A glutamate on one helix of the target, an OmpR/PhoB-type domain-containing protein from Rhodanobacteraceae, draws hydrogen bonds from a run of serines in our nanobody's CDR1. Nearby, CDR2 rests on the same helix, while CDR3 pairs backbone to backbone with a target loop. All structures and binding outcomes here are computational estimates, and none has been measured.

The target sequence: MPRSELDEHWFYQCDDIIVDPHAHRLERAGRDRPLEPKAYAVLLTLLEQAGDVVDKTTLLDTAWGHRHVTPGVLAHAISQLRQALGDSALHPRYIATVHTIGYRFIGKVHRRPRFAPAWLRAPGDALIRP

The starting nanobody: QVQLQESGGGLVQAGGSLRLSCTTSGFTSSSATDSWFRQAPGEEREFVGAIKAVLGDTDYADSVKGRFTISRDNAKNTFYLQMNSLKTEDTAVYYCAKKVPRKRGGVVKPKYYWGQGTQVTVSS

The two are predicted to dock like this:
């Protein structure tokens, strides 16, 4: 039996999209969708700020740190995200481009709590496995 | 109202170790970058290192790499700078900082918040 309390955390849900920040996992339609770590970091930042435009500098800072790389790495990460989400740049359901400024997550996002004592969570807890 | 407060500074002999703490309050973003900077007399404030909230990865200035380690305890709203193998050149006022996404003028942009600083003096 674990001796430490579980960290309280949330996972994000939008339609059939499930994002677990602690597992660094993205699911869509019940299937894992692999992402590069930096693309995943961009997604989490957009989800935390869902509905608001996040400028490119903020996304670069949170994923790549104080030493920014070329803007192309962010565009590549966004393209990767759109593919994994089944999204479209032209007709976005989830990630809208705000030209010259940044990006906005436009889907309706729910933050779901993960609550259970560690002794009740066998491997494969259903609340963690969509 | 956000606050950052450093502690743990002091006098230490070269080759020694010291751990700084930054206790924070009032921050609600999970996307913050927790950073340490330092400023020696007559010099500009320089980056020491950072730990990013989302991936937890760290980055350090070349001058401290391998000697300093940043860590964080989110349950205590505290992050740390462990300084080992200290050199006289490490003498400075050390500042903790958080860089958080913050909505300004309709757009989420980065914003720094700074502590007051703690003196570290490394004697030979």
């Amino acid at each position: 039996m674990p001796r430490s309390e579980l960290d309280e955390h949330w996972f994000y849900q939008c339609d059939d999209i499930i994002v677990d920040p602690h597992a660094h996992r993205l699911e869509r339609a019940g299937r894992d969708r692999p992402l590069e770590p930096k693309a995943y970091a961009v997604l989490l930042t957009l989800l935390e700020q869902a509905g608001d435009v996040v400028d490119k500098t903020t996304l670069l800072d949170t994923a790549w740190g104080h030493r920014h790389v070329t803007p192309g790495v962010l565009a590549h990460a966004i393209s990767q995200l759109r593919q994994a989400l089944g999204d479209s740049a032209l007709h976005p359901r989830y990630i809208a481009t705000v030209h010259t400024i940044g990006y906005r997550f436009i889907g309706k996002v729910h933050r779901r709590p993960r609550f259970a004592p560690a002794w009740l969570r066998a491997p494969g807890d259903a609340l963690i496995r969509p | 109202q956000v606050q950052l407060q450093e502690s743990g500074g002091g006098l230490v002999q070269a080759g020694g170790s010291l751990r700084l703490s930054c206790t924070t309050s009032g921050f609600t973003s999970s996307s913050a970058t927790d950073s340490w900077f330092r400023q020696a007399p007559g010099e500009e404030r320089e980056f020491v290192g950072a730990i990013k909230a989302v991936l937890g990865d760290t980055d350090y200035a070349d001058s401290v790499k391998g000697r300093f380690t940043i860590s964080r305890d989110n349950a205590k709203n505290t992050f740390y700078l462990q300084m080992n193998s200290l050199k006289t050149e490490d003498t400075a006022v050390y500042y903790c900082a958080k860089k958080v996404p913050r909505k300004r003028g309709g757009v989420v942009k980065p914003k720094y918040y700074w502590g007051q600083g703690t003196q570290v003096t490394v004697s030979s």

Residues are numbered sequentially along each chain, not by an antibody scheme.

Problem. In CDR1, S30 hydrogen-bonds to target E48 through both side chain and backbone. Where does the S30I variant stand against the starting design in predicted binding?

Solution. Ahead, and it becomes the running best. Isoleucine keeps the backbone bond and leans against target W10, while binder K52 loses contact with target W64. Covering an aromatic ring plausibly repays the lost hydroxyl bond.

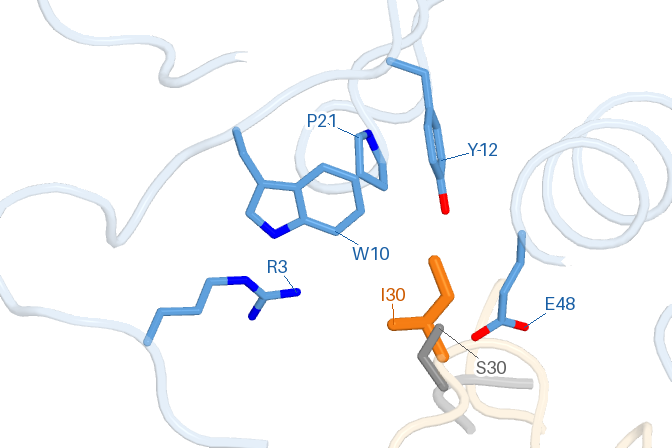
S30I, with the old side chain gray, the new one orange, and target residues including W10, Y12 and E48 blue. Throughout, dashed lines are the polar contacts of just the one model drawn; only those that persist from model to model count as bonds in the text.

Problem. L55 in CDR2 lies against target P37, K38 and A41. Which bin does the prediction put L55G in: stronger binder, weaker binder, or no change?

Solution. Weaker binder, so leucine stays. Glycine only grazes target H24, and binder V54 loses its backbone bond to that histidine, though binder S31 gains contact with target T45. The likely cost is an uncovered helix surface and a looser loop.

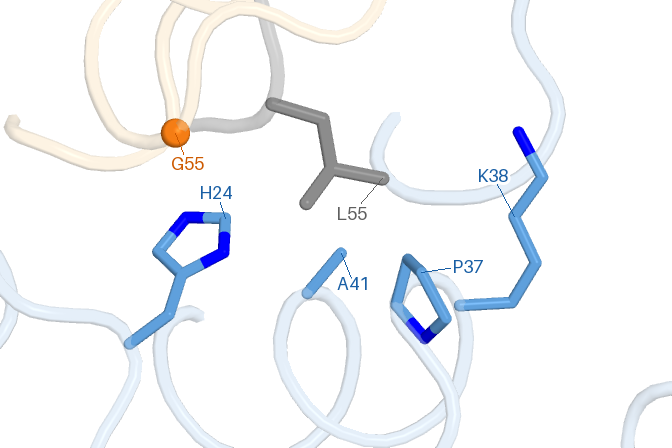
L55G beside target H24, P37, K38 and A41.

Problem. F27 in CDR1 makes no lasting contact with the target. With F27E, is the nanobody predicted to hold the target more tightly or less?

Solution. Neither, and the swap is not kept. Binder S31 and K52 pick up contacts with target T45 and W64, respectively, but the glutamate finds no partner, presumably because it lies outside the interface.

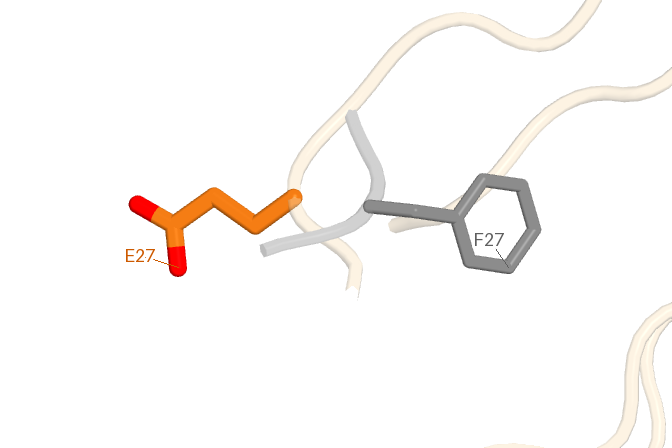
F27E, with no target residue near enough to draw.

Problem. S31 in CDR1 hydrogen-bonds to target E48. K52 in CDR2 touches target A63, near the like charge of K38, and K103 in CDR3 forms a salt bridge with target D52. After S31N, K52R and K103Y, how well is the nanobody predicted to bind?

Solution. Far less well, and all are dropped. The variant cannot be placed reliably on the target, so its contacts are unknown. Tyrosine cannot keep the salt bridge, which may matter, but no single swap can be blamed.

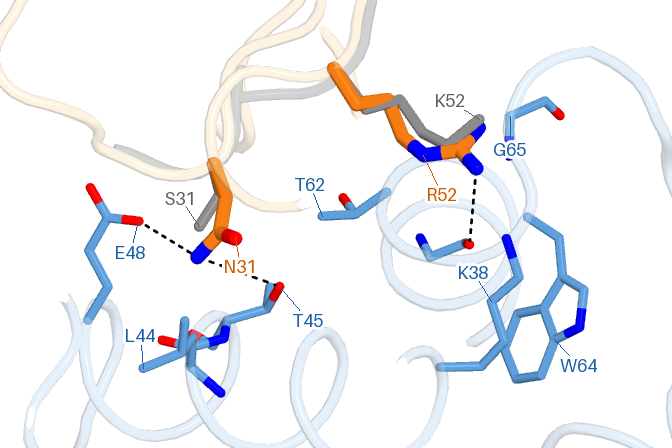
K52R and S31N amid target residues including K38, T45, E48 and A63.

Problem. In CDR3, P101 rests on target T58 and G106 brushes target V53. Binder V108 nestles among target Q49, V53 and V54, its backbone bonded to V53, D55 and T58. What word describes the predicted effect of P101Q, G106V and V108D?

Solution. Decline, and a large one, so the running best stands. No dependable binding arrangement emerges. Burying a charge among valines is probably costly, although replacing proline and glycine could also reshape the loop.

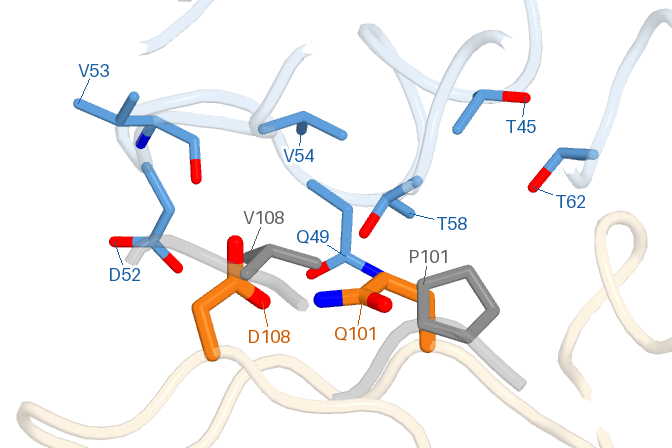
V108D and P101Q with target residues including Q49, V53, V54 and T58.

Problem. Now take V108W alone, replacing the valine that sits against target Q49, V53 and V54. Where does this variant stand relative to the running best in modelled binding?

Solution. Far behind, and valine stays. The complex is too uncertain to read contacts from. Tryptophan is hydrophobic, but its rings are probably too large to fit while the backbones remain paired.

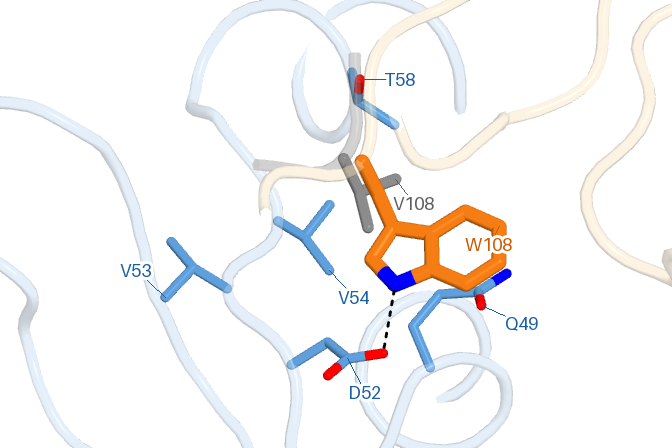
V108W among target Q49, D52, V53, V54 and T58.

Problem. Within CDR3, R104 has no regular partner, V108 meets target Q49, V53 and V54, and P110 lies on target T57 and T58. Do R104Q, V108I and P110Q together predict a stronger binder, a weaker binder, or no change?

Solution. A stronger binder, and all three join S30I in the running best. Binder Q104 stays free. I108 preserves the backbone pairing and also reaches target D52, though its bond to T58 drops out. Binder Q110 leaves target T57, makes a backbone hydrogen bond with T58, and hydrogen-bonds to D61. Fuller packing and the new polar contact may both help, but their shares cannot be separated.

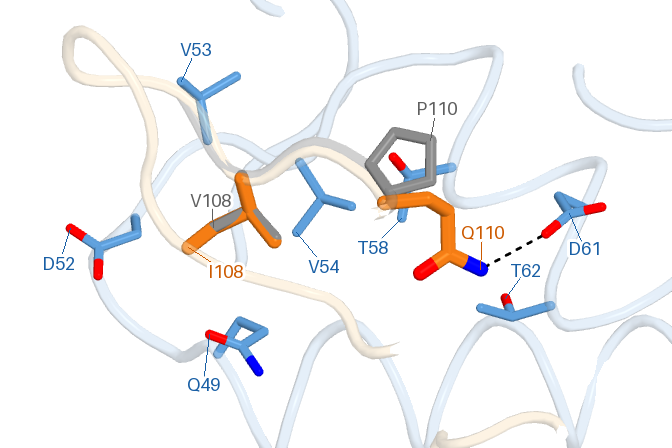
V108I and P110Q facing target residues including Q49, D52, V54, T58 and D61.

Problem. Binder I108 now touches target Q49, D52, V53 and V54. Would I108Y make predicted binding worse or better?

Solution. Much worse, so isoleucine remains. Tyrosine retains the backbone pairing and adds hydrogen bonds to target Q49 and T58, but stops packing against V53. Elsewhere, binder Q110 gains a bond to target T62, and binder V54 leaves target Y40. These contacts do not readily explain so large a fall; the ring may simply fit poorly.

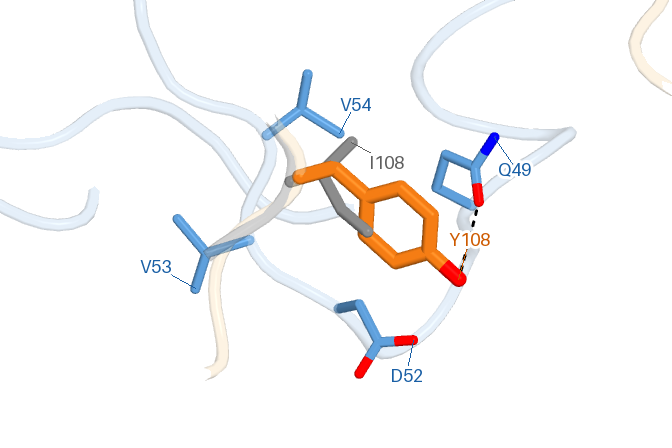
I108Y next to target Q49, D52, V53 and V54.

Problem. Binder I30 contacts target W10 and E48, binder P101 rests on target T58, and binder I108 sits against target Q49 and D52 through V54. After I30T, P101L and I108T, how well should we expect the variant to bind?

Solution. Probably far less well, and none is kept. Binder T30 loses its hold, while L101 reaches target Q49 and T108 hydrogen-bonds to it but no longer packs against target D52 or V53. The nanobody shifts, gaining contacts at target H66 and T62 and losing bonds to E48, T45 and H24. Making hydrophobic anchors polar is a plausible cause, though the proline swap may contribute.

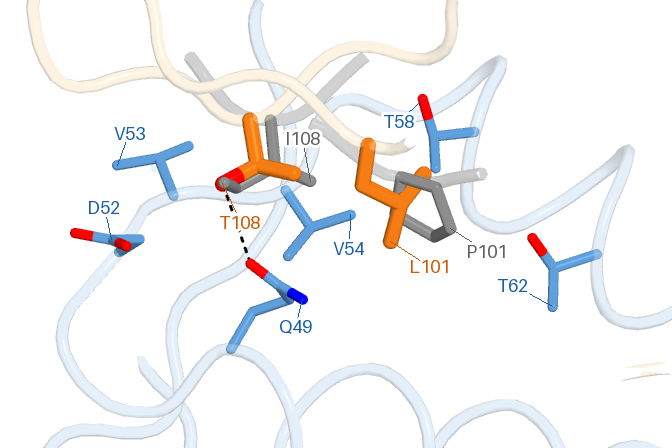
I108T and P101L near target residues including Q49, V53, V54 and T58.

Problem. Along CDR3, P101 touches target T58, K103 pairs with target D52, and V107 lies against target D55 and I101. What is the computed consequence of P101G, K103V and V107W?

Solution. Decline, a steep one, leaving the running best unchanged. The variant finds no convincing position on the target. Added flexibility, a missing salt bridge and a bulky ring could each be responsible.

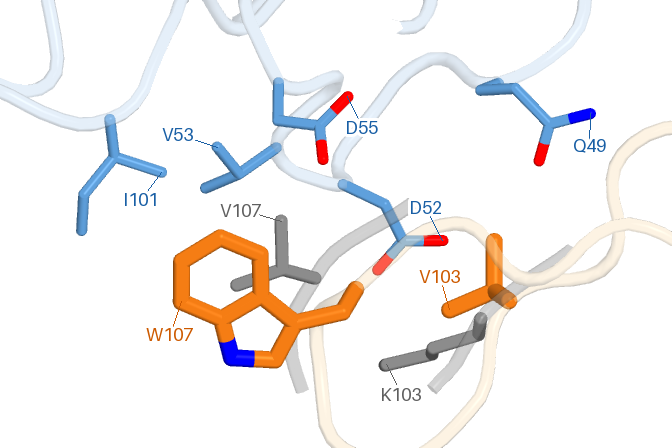
V107W and K103V with target Q49, D52, V53, D55 and I101.

Problem. D57 in CDR2 forms a salt bridge with target K38. Where does D57E stand against the running best in predicted binding?

Solution. About level, so aspartate stays. Glutamate makes the same bridge, which suggests that the flexible lysine accommodates either length of acid.

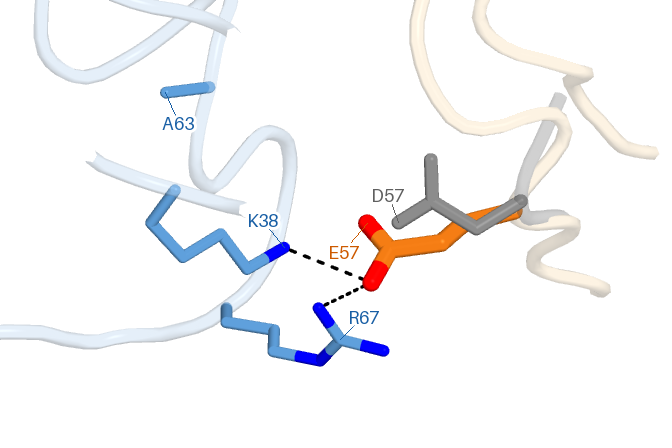
D57E alongside target K38, A63 and R67.

Problem. Binder K103 bridges to target D52, binder I108 fits against target Q49 and D52 through V54, and binder K109 skims target D55 and T58. How does the prediction sort K103H with I108K and K109R: stronger, weaker, or unchanged?

Solution. Much weaker, and the variant is set aside. There is no trustworthy complex to inspect. Lysine brings charge to a largely hydrophobic seat, and a mostly neutral histidine is a poor salt-bridge partner, so either could contribute.

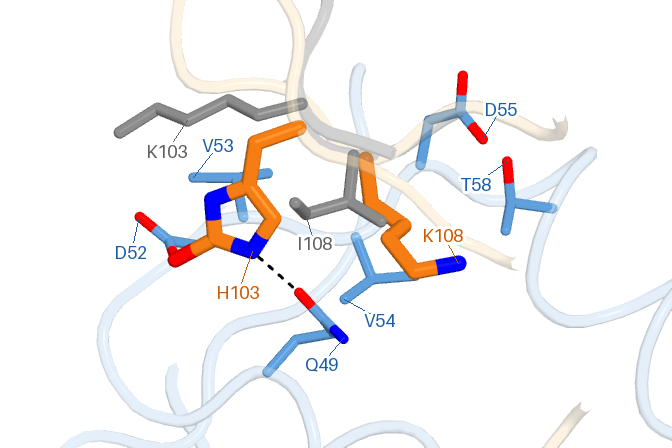
I108K and K103H beside target residues including Q49, D52, V53 and V54.

Problem. I108L exchanges the CDR3 side chain touching target Q49, D52, V53 and V54 for its isomer. Would modelled binding get better or worse?

Solution. Far worse, so isoleucine is retained. The nanobody no longer settles reliably on the target. Since size and hydrophobicity hardly change, shape is the likely reason: valine and isoleucine branch at the beta carbon, which favors an extended backbone, whereas leucine branches farther out.

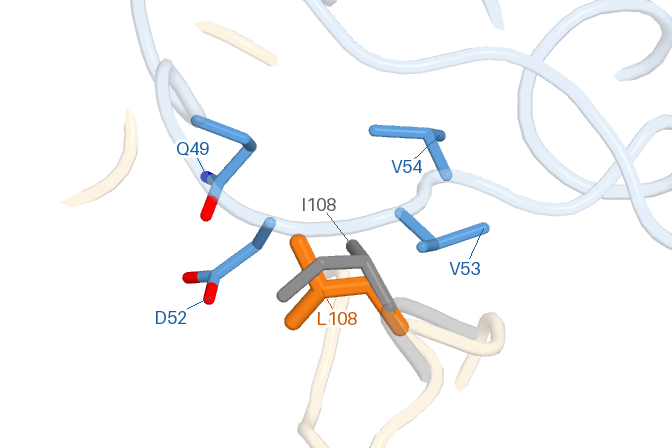
I108L against target Q49, D52, V53 and V54.

Problem. K109 in CDR3 makes only glancing contact with target D55 and T58. After K109N, how well is the nanobody expected to bind?

Solution. Probably about as well as before, and the swap is not carried forward. Asparagine grazes the same residues, while target T58 loses its contact with binder P101 and its backbone bond with binder Q110. The lysine's charge apparently adds little.

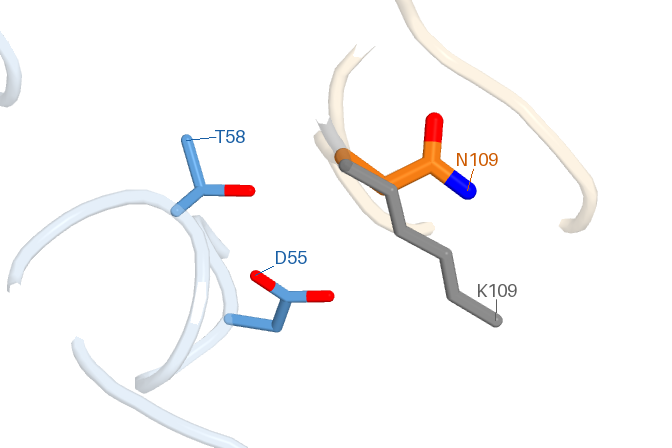
K109N by target D55 and T58.

Problem. In the running best, S31 of CDR1 hydrogen-bonds to target T45 and E48. What verdict sums up the predicted effect of S31V?

Solution. Improvement, and the swap is kept. Valine gives up those bonds to lie against target L44 and T45, and binder P101 gains contact with target Q49. This stretch of helix seems to reward nonpolar cover more than hydrogen bonds that water could also supply.

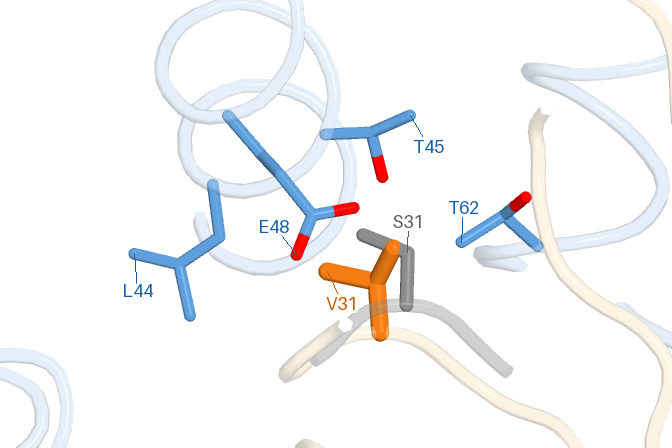
S31V with target L44, T45, E48 and T62.

The best design overall carries S30I, S31V, R104Q, V108I and P110Q. It is predicted to bind far better than the start, with a confidently modelled interface.

Its sequence: QVQLQESGGGLVQAGGSLRLSCTTSGFTSIVATDSWFRQAPGEEREFVGAIKAVLGDTDYADSVKGRFTISRDNAKNTFYLQMNSLKTEDTAVYYCAKKVPRKQGGVIKQKYYWGQGTQVTVSS

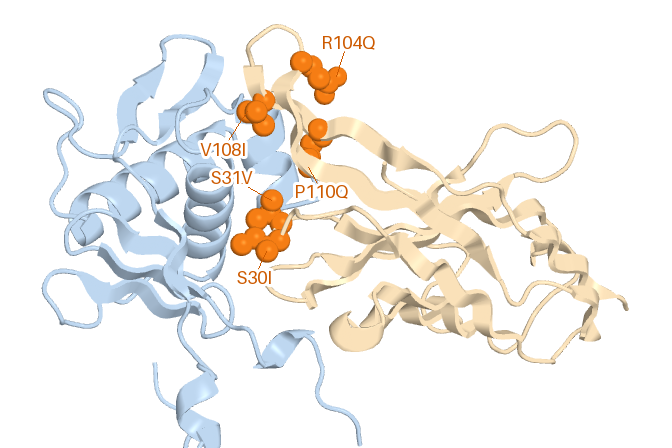
The whole final complex, with the target pale blue, the binder pale orange, and side chains that differ from the start as orange spheres.

So what does this target want? The predictions favor a compact, beta-branched hydrophobic residue at binder position 108, isoleucine or valine, with its backbone paired to target V53 and D55. They also favor nonpolar side chains at binder 30, against target W10, and at binder 31 and 55, along the helix running from target P37 to T45.

Around these anchors, the best model keeps salt bridges from binder D57, K99 and K103 to target K38, D61 and D52, respectively, and a hydrogen bond from binder Q110 to target D61, although no variant isolates the worth of these bonds. Binder positions 27 and 109 tolerate the swaps tried, and 57 accepts either acid.

The predictions argue against glycine at binder 55 and, most strongly, against tryptophan, tyrosine or even leucine at 108. Threonine and charged residues there also look unpromising, though they appear only alongside other swaps.